# An antibody Fv against an Ig-like domain of UNC-89

The target, an Ig-like C2-type domain of *Caenorhabditis elegans* muscle M-line assembly protein UNC-89: PKFITKIKDTKAKKGHSAVFECVVPDTKGVCCKWLKDGKEIELIARIRVQTRTGPEGHITQELVLDNVTPEDAGKYTCIVENTAGKDTCEATLT

The starting Fv: VH: EVTLKESGPALVKPTQTLTLTCTFSGFSLDNPGEGVGWIRQPPGKALEWLANIWGNDLKFYNPSLKNRLTISKDTSKNQVVLTMTNMDPVDTATYYCARLYRSKLDVWGQGTMVTVSS VL: DIQMTQSPSSLSASVGDRVTITCLASEDISNFVAWYQQKPGKAPKLLIYAADDLESGVPSRFSGSGSGTDYTLTISSLQPEDFATYYCQQDYRYPFTFGGGTKVEIK

Here is the predicted structure of the unmutated complex.
Amino acid sequence: PKFITKIKDTKAKKGHSAVFECVVPDTKGVCCKWLKDGKEIELIARIRVQTRTGPEGHITQELVLDNVTPEDAGKYTCIVENTAGKDTCEATLT
Amino acid sequence: EVTLKESGPALVKPTQTLTLTCTFSGFSLDNPGEGVGWIRQPPGKALEWLANIWGNDLKFYNPSLKNRLTISKDTSKNQVVLTMTNMDPVDTATYYCARLYRSKLDVWGQGTMVTVSS
Amino acid sequence: DIQMTQSPSSLSASVGDRVTITCLASEDISNFVAWYQQKPGKAPKLLIYAADDLESGVPSRFSGSGSGTDYTLTISSLQPEDFATYYCQQDYRYPFTFGGGTKVEIK
Repeated sequence: PKFITKIKDTKAKKGHSAVFECVVPDTKGVCCKWLKDGKEIELIARIRVQTRTGPEGHITQELVLDNVTPEDAGKYTCIVENTAGKDTCEATLT
Repeated sequence: EVTLKESGPALVKPTQTLTLTCTFSGFSLDNPGEGVGWIRQPPGKALEWLANIWGNDLKFYNPSLKNRLTISKDTSKNQVVLTMTNMDPVDTATYYCARLYRSKLDVWGQGTMVTVSS
Repeated sequence: DIQMTQSPSSLSASVGDRVTITCLASEDISNFVAWYQQKPGKAPKLLIYAADDLESGVPSRFSGSGSGTDYTLTISSLQPEDFATYYCQQDYRYPFTFGGGTKVEIK
């Protein structure tokens, strides 16, 4: 799979929410993985990974962080993969 | 202005299934950052969280009640429905729904008392 | 599951008193704790979130503090409308869990 829309650099104030979103084609068997600073993100209650169907059936992948803290700043990576290959994109939260 | 109101039966017999509806206004469950939670409180006792549903249909349940709870939404009606199976007298409580905003339960309904007895 | 141990279970105080209520979490919850006020027959009302952030419309005599596993709600000068039951709640990990409550009564 290849990204149609990659995640973008985002700014968030302490206590507010940050959203990273990307769009991929609706391809069977696609897995999505999120990293922070190279490490897989622990999905605690304030951090959610979600998907939705967008225009033309494309799949939007979202990482939502509620109540951000200064420790949430850093580099975020979205990896999409199936048996045919993978694609990667990165963006920064400040 | 955000408001929520619980509705459902006041009396349920043991083993029956409870269905509660939360009707809300002032926000929408289309947003990824908003949701509805259900919390109960037995008379004179502490609060117990039951379930959350987020606008993208992501759901979380209290594992102590596993296999008894189902939460769903009807975005067009601004409603969330909680179903709890195999009711027992210990499940007698006031049941609340509340808005989930940035993972906070910031606005609560007035609650509805559900009594489980023969 | 994260257990929230709230103390005291009840206290008696006079108008104007400084009141302190404590919650101990069974593991580090990184300040993801909320405090609620509940009056008899009413729904809980959110007072404090993220350990020390005051919800909009809540009087400044309420404050939260703490870190790690130890958290505190303080009422700096108790008012007649503050006689209620108070609950802490962690929202760090599912399932959300509440403390057992602290009933604040008039002396």

Numbering runs sequentially along each chain. Binder residues are marked VH or VL, and unmarked residues belong to the target.

The site spans strands and loops. VH meets the strand residues Arg48, Gln50 and Asp66 and the loop residues His16 and Asn67, while VL covers the loop carrying Glu42, Ile44, Ala45 and Arg46. All structures and binding outcomes here are computed, and none has been measured.

## CDR-L3 and its VH partners

Does VL Y94F weaken the interaction with the target? No, the predicted interaction is essentially unaffected. Either ring rests against Ala45, suggesting that the hydroxyl is dispensable. VH Ser103 also settles against Asp66, but the starting design remains the current lead.

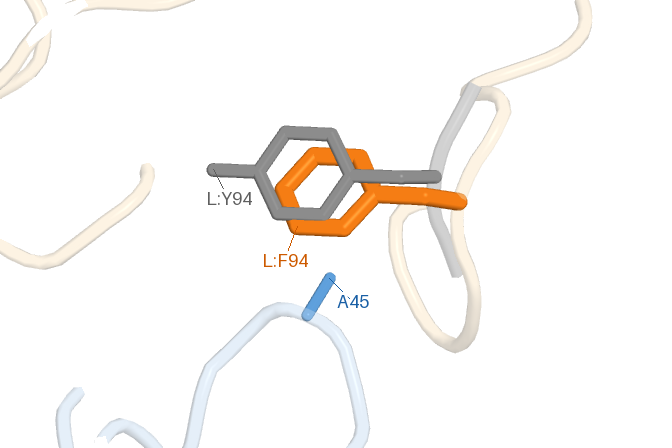
VL Y94F beside Ala45, with the old side chain gray, the new one orange and the target's residues blue. Throughout, dashed lines are the polar contacts of just the one model drawn; the text follows the consensus of the predictions, so the two can differ.

Could VL R93E with VL Y94I cost the binder some of its grip? Yes, the modelled grip loosens greatly, and the candidate cannot be placed reliably. In the current lead, VL Arg93 forms a salt bridge with Glu42 and touches Ile44. Reversing its charge may repel Glu42, though losing the ring beside Ala45 could also contribute.

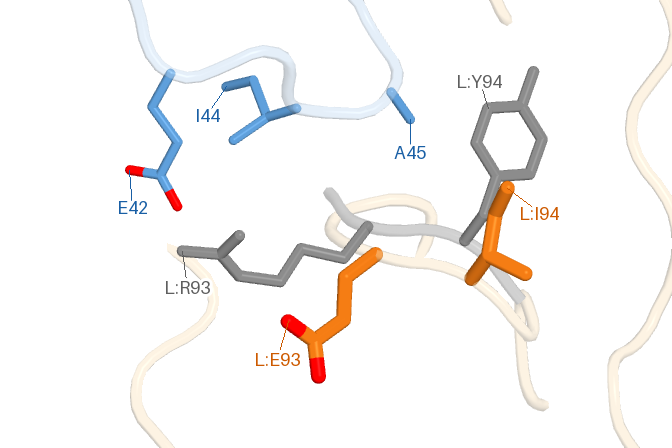
VL R93E and VL Y94I laid onto the earlier design's pose, with Glu42, Ile44 and Ala45.

How does VH S103Y with VL R93Y change affinity? It is predicted to lower it sharply. The substitutions remove the serine that hydrogen-bonds to Asp66 and the charge that pairs with Glu42. With no dependable model of the complex, neither can be singled out.

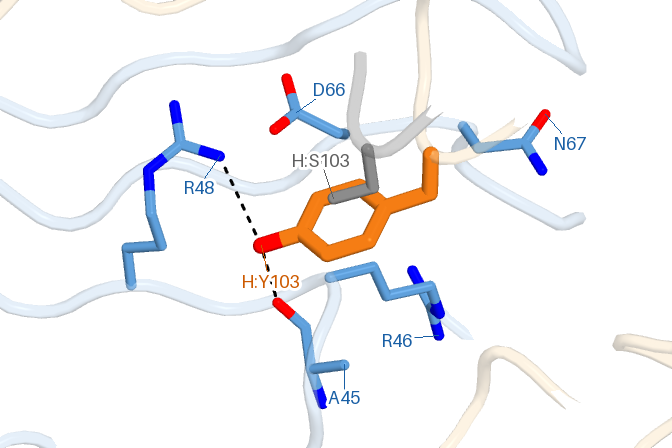
VH S103Y among Ala45, Arg46, Arg48, Asp66 and Asn67.

Does VH W54E with VL R93K weaken the interaction? Yes, the computed interaction weakens, and the binding geometry is uncertain. Glutamate could in principle pair with Arg48, but lacks the broad ring that lies against it. Lysine stays positive, yet may reach Glu42 less well. Either could be responsible.

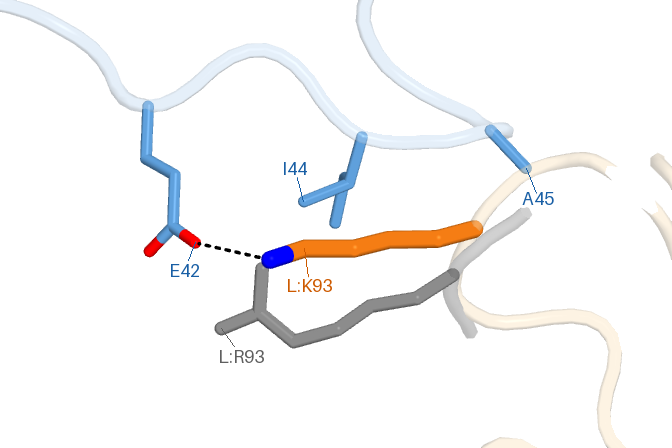
VL R93K with Glu42, Ile44 and Ala45.

Could VL Y92H loosen the binder's grip? No, the predicted grip stays as before, and the current lead stands. Histidine keeps both the Ile44 contact and the hydrogen bond with Ala45, which joins two backbones and so needs no particular side chain.

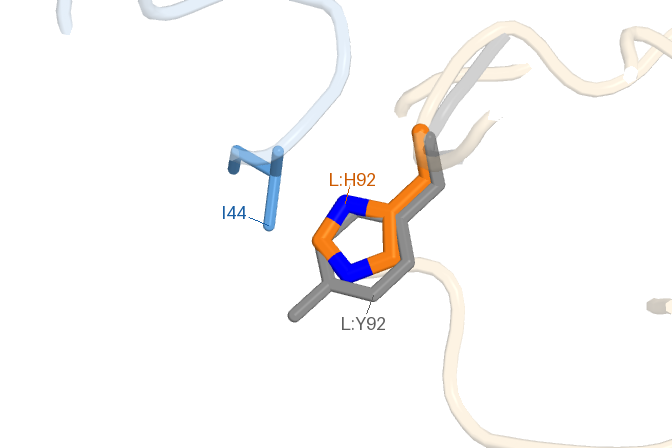
VL Y92H beside Ile44.

## CDR-H2 and the target's strands

How does VH W54Y change affinity? It probably leaves it unchanged, according to the prediction. Tyrosine also lies against Arg48, as suits an aromatic ring beside a flat cation. It adds a hydrogen bond to that residue without evident benefit, so tryptophan stays.

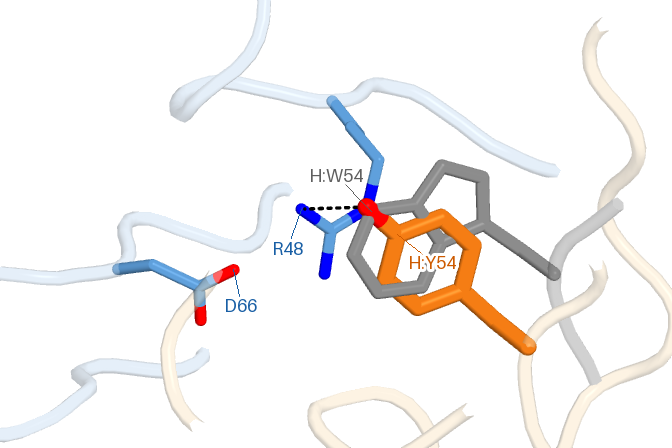
VH W54Y with Arg48 and Asp66.

Does VH N56F weaken the interaction? No, the predicted interaction tightens. Asparagine touches and hydrogen-bonds to Gln50, whereas phenylalanine reaches Arg52 and Glu62, and VH Leu58 now contacts Gln50. Covering the hydrocarbon stems of these charged residues plausibly outweighs the lost bond. This candidate becomes the current lead.

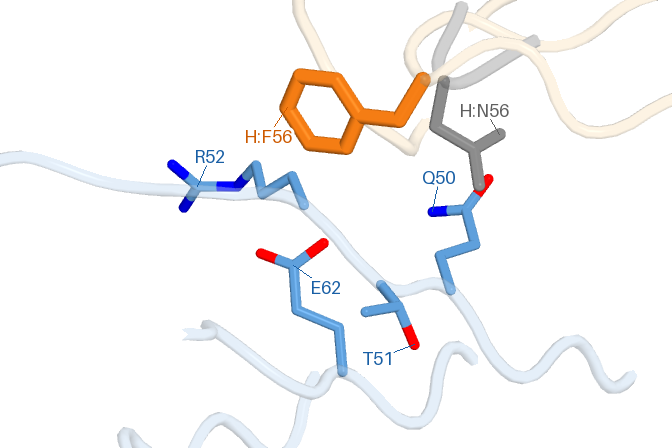
VH N56F with Gln50, Thr51, Arg52 and Glu62.

## CDR-H3 and CDR-L1

Could VH R102E with VH S103M cost the binder some grip? Yes, the modelled grip loosens. Glutamate keeps arginine's hydrogen bond to His16 and backbone bond to Asn67, but loses its packing against His16 and Asp66. Methionine touches Ala45, Arg46 and Asp66, yet gives up serine's hydrogen bonds to Asp66. That aspartate probably prefers a hydroxyl partner and a positive neighbour.

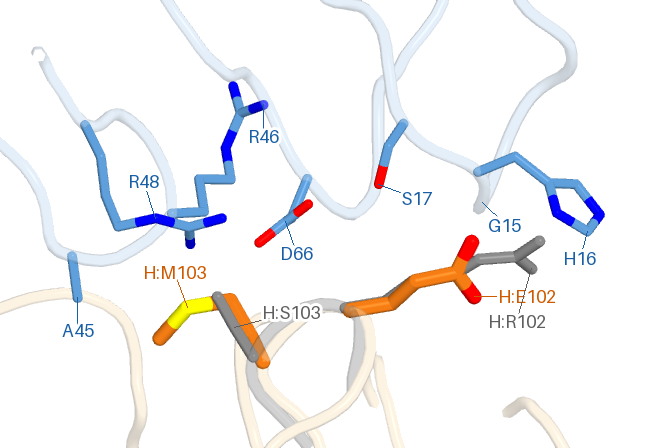
VH R102E and VH S103M with target residues including His16, Ala45, Arg46 and Asp66.

How does VL N31G change affinity? It is expected to leave it about the same. Neither residue makes lasting contact with the target, so there is presumably little to gain or lose. The substitution is not kept.

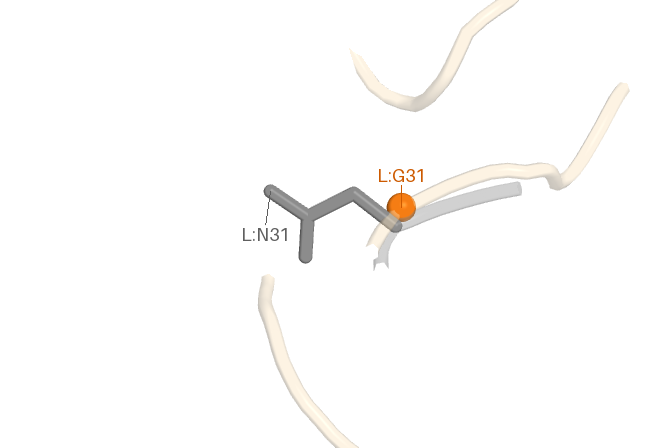
VL N31G, with no target residue near enough to draw.

## Across the VH and VL loops

Does VH L58Q with VL Y92W weaken the interaction? Yes, it is predicted to. Glutamine still meets Arg48 and Gln50, and tryptophan preserves the Ile44 contact and Ala45 backbone bond, so the local contacts do not explain the decline. Elsewhere, VH Phe60 gains contact with Arg48, while VH Arg102 loses its backbone bond to Asn67, which may matter.

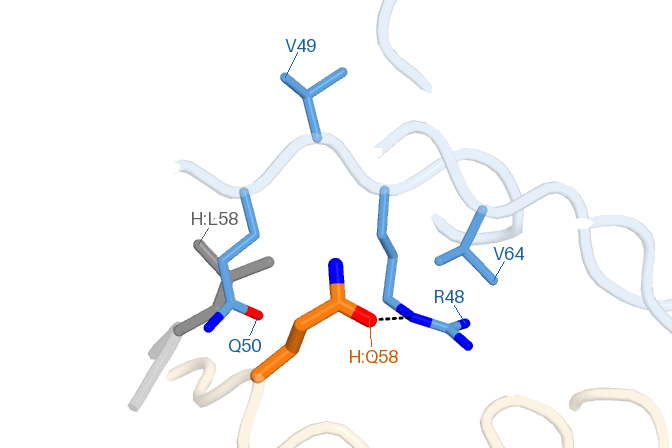
VH L58Q with Arg48, Val49, Gln50 and Val64.

Could VH G55K with VL F32L cost the binder some of its grip? No, the predicted grip tightens greatly, and both enter the current lead. Where glycine makes no steady contact, lysine lies along Glu62 and forms a salt bridge. Leucine only grazes Arg46, against which phenylalanine rests. VH Pro32 also gains contact with Val19 and a backbone bond to Gln50, and VH Phe56 reaches Thr51. The salt bridge is a plausible contributor, but this candidate cannot separate the substitutions.

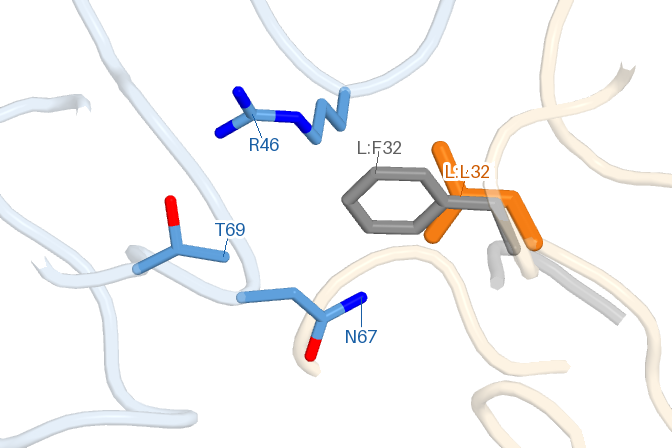
VL F32L with Arg46, Asn67 and Thr69.

How does VH K55N change affinity? It lowers the predicted affinity. Asparagine trades the Glu62 salt bridge and packing for a hydrogen bond to Gln50. VH Pro32 loses its own bond to Gln50, and VH Phe56 loses contact with Thr60. New contacts from VH Arg102 to Asp66 and VL Leu32 to Arg46 apparently fail to compensate. This single substitution suggests that the lysine itself matters, and it stays.

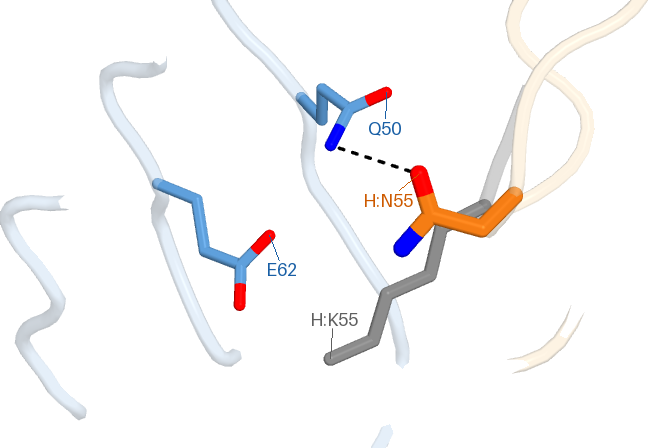
VH K55N with Gln50 and Glu62.

Does VH W54F weaken the interaction? No, the computed interaction is essentially unaffected. Phenylalanine sits against Arg48 as tryptophan and tyrosine do, so an aromatic face seems sufficient. The current lead keeps tryptophan.

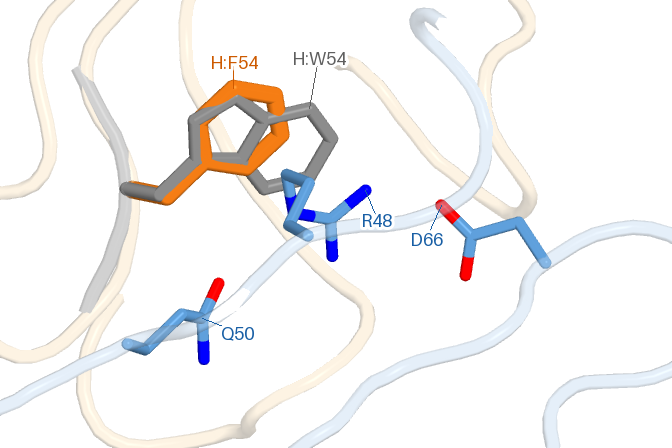
VH W54F with Arg48, Gln50 and Asp66.

Could VH F56L with VL L32V loosen the grip? Yes, the predicted grip loosens severely, leaving no trustworthy bound arrangement. In the current lead, VH Phe56 spans Gln50, Thr51, Arg52, Thr60 and Glu62, a patch that leucine may cover poorly. VL Leu32 merely brushes Arg46, but a penalty from the shorter valine cannot be excluded.

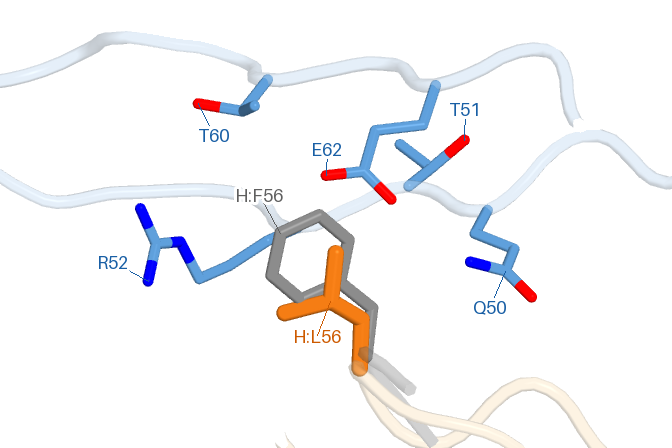
VH F56L laid onto the earlier design's pose, with Gln50, Thr51, Arg52, Thr60 and Glu62.

How does VH G33V with VL F96L change affinity? It is predicted to raise it, and both are kept. Glycine skims Arg48 and Asp66, and valine extends that light touch to Ser17, Val19 and Val64. Leucine has less contact with Ala45 than phenylalanine does. Meanwhile, VH Arg102 settles against Asp66 and VL Leu32 against Arg46. The Fv may seat better overall, but these contacts give neither substitution clear credit.

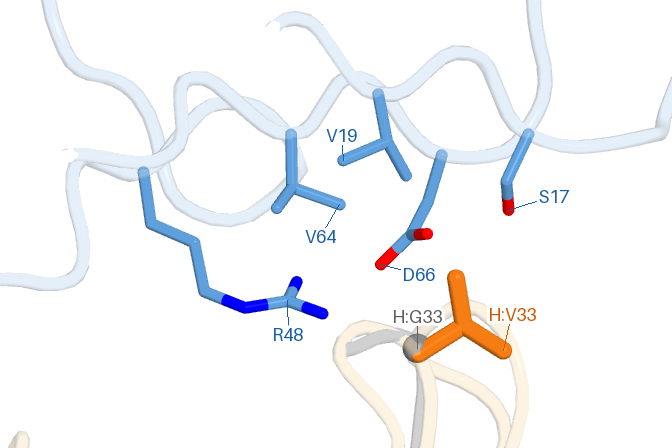
VH G33V with Ser17, Val19, Arg48, Val64 and Asp66.

## The whole interface

The best design carries VH G33V, G55K and N56F with VL F32L and F96L. Its interface is modelled with confidence, and its predicted binding is far better than that of the starting Fv.

Its sequence: VH: EVTLKESGPALVKPTQTLTLTCTFSGFSLDNPVEGVGWIRQPPGKALEWLANIWKFDLKFYNPSLKNRLTISKDTSKNQVVLTMTNMDPVDTATYYCARLYRSKLDVWGQGTMVTVSS VL: DIQMTQSPSSLSASVGDRVTITCLASEDISNLVAWYQQKPGKAPKLLIYAADDLESGVPSRFSGSGSGTDYTLTISSLQPEDFATYYCQQDYRYPLTFGGGTKVEIK

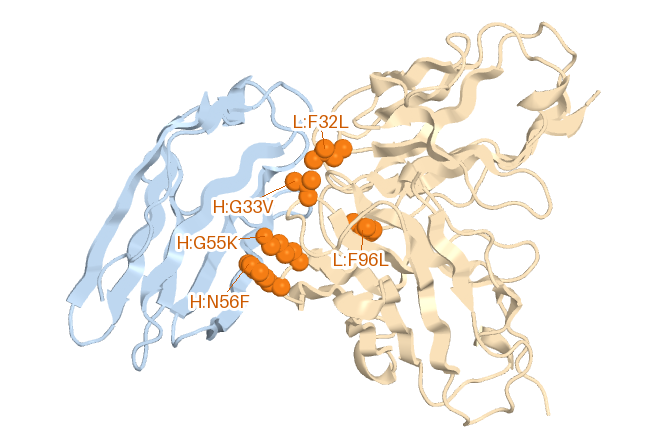
The final complex, with the target pale blue, the binder pale orange and side chains that differ from the start as orange spheres.

On the target's strands, the predictions favor a broad ring at VH 56 over the patch around Arg52, lysine at VH 55 for Glu62, and tryptophan, tyrosine or phenylalanine at VH 54 against Arg48. VH Pro32 and VH Leu58 complete the cover of Arg48 and Gln50. Around Asp66, they favor keeping the positive VH Arg102 with the small, hydrogen-bonding VH Ser103.

Along the Glu42 loop, they favor retaining VL Arg93, although it is never replaced alone, and they tolerate histidine at VL 92 or phenylalanine at VL 94. Valine at VH 33 and leucine at VL 32 and VL 96 are supported only within their pairs.

The predictions argue against trading VH Lys55 for a short, neutral asparagine. With the caution due to paired substitutions, they also disfavor acids near Glu42 or Asp66, bulk at VH 103, and losing the rings at VH 54 and VH 56.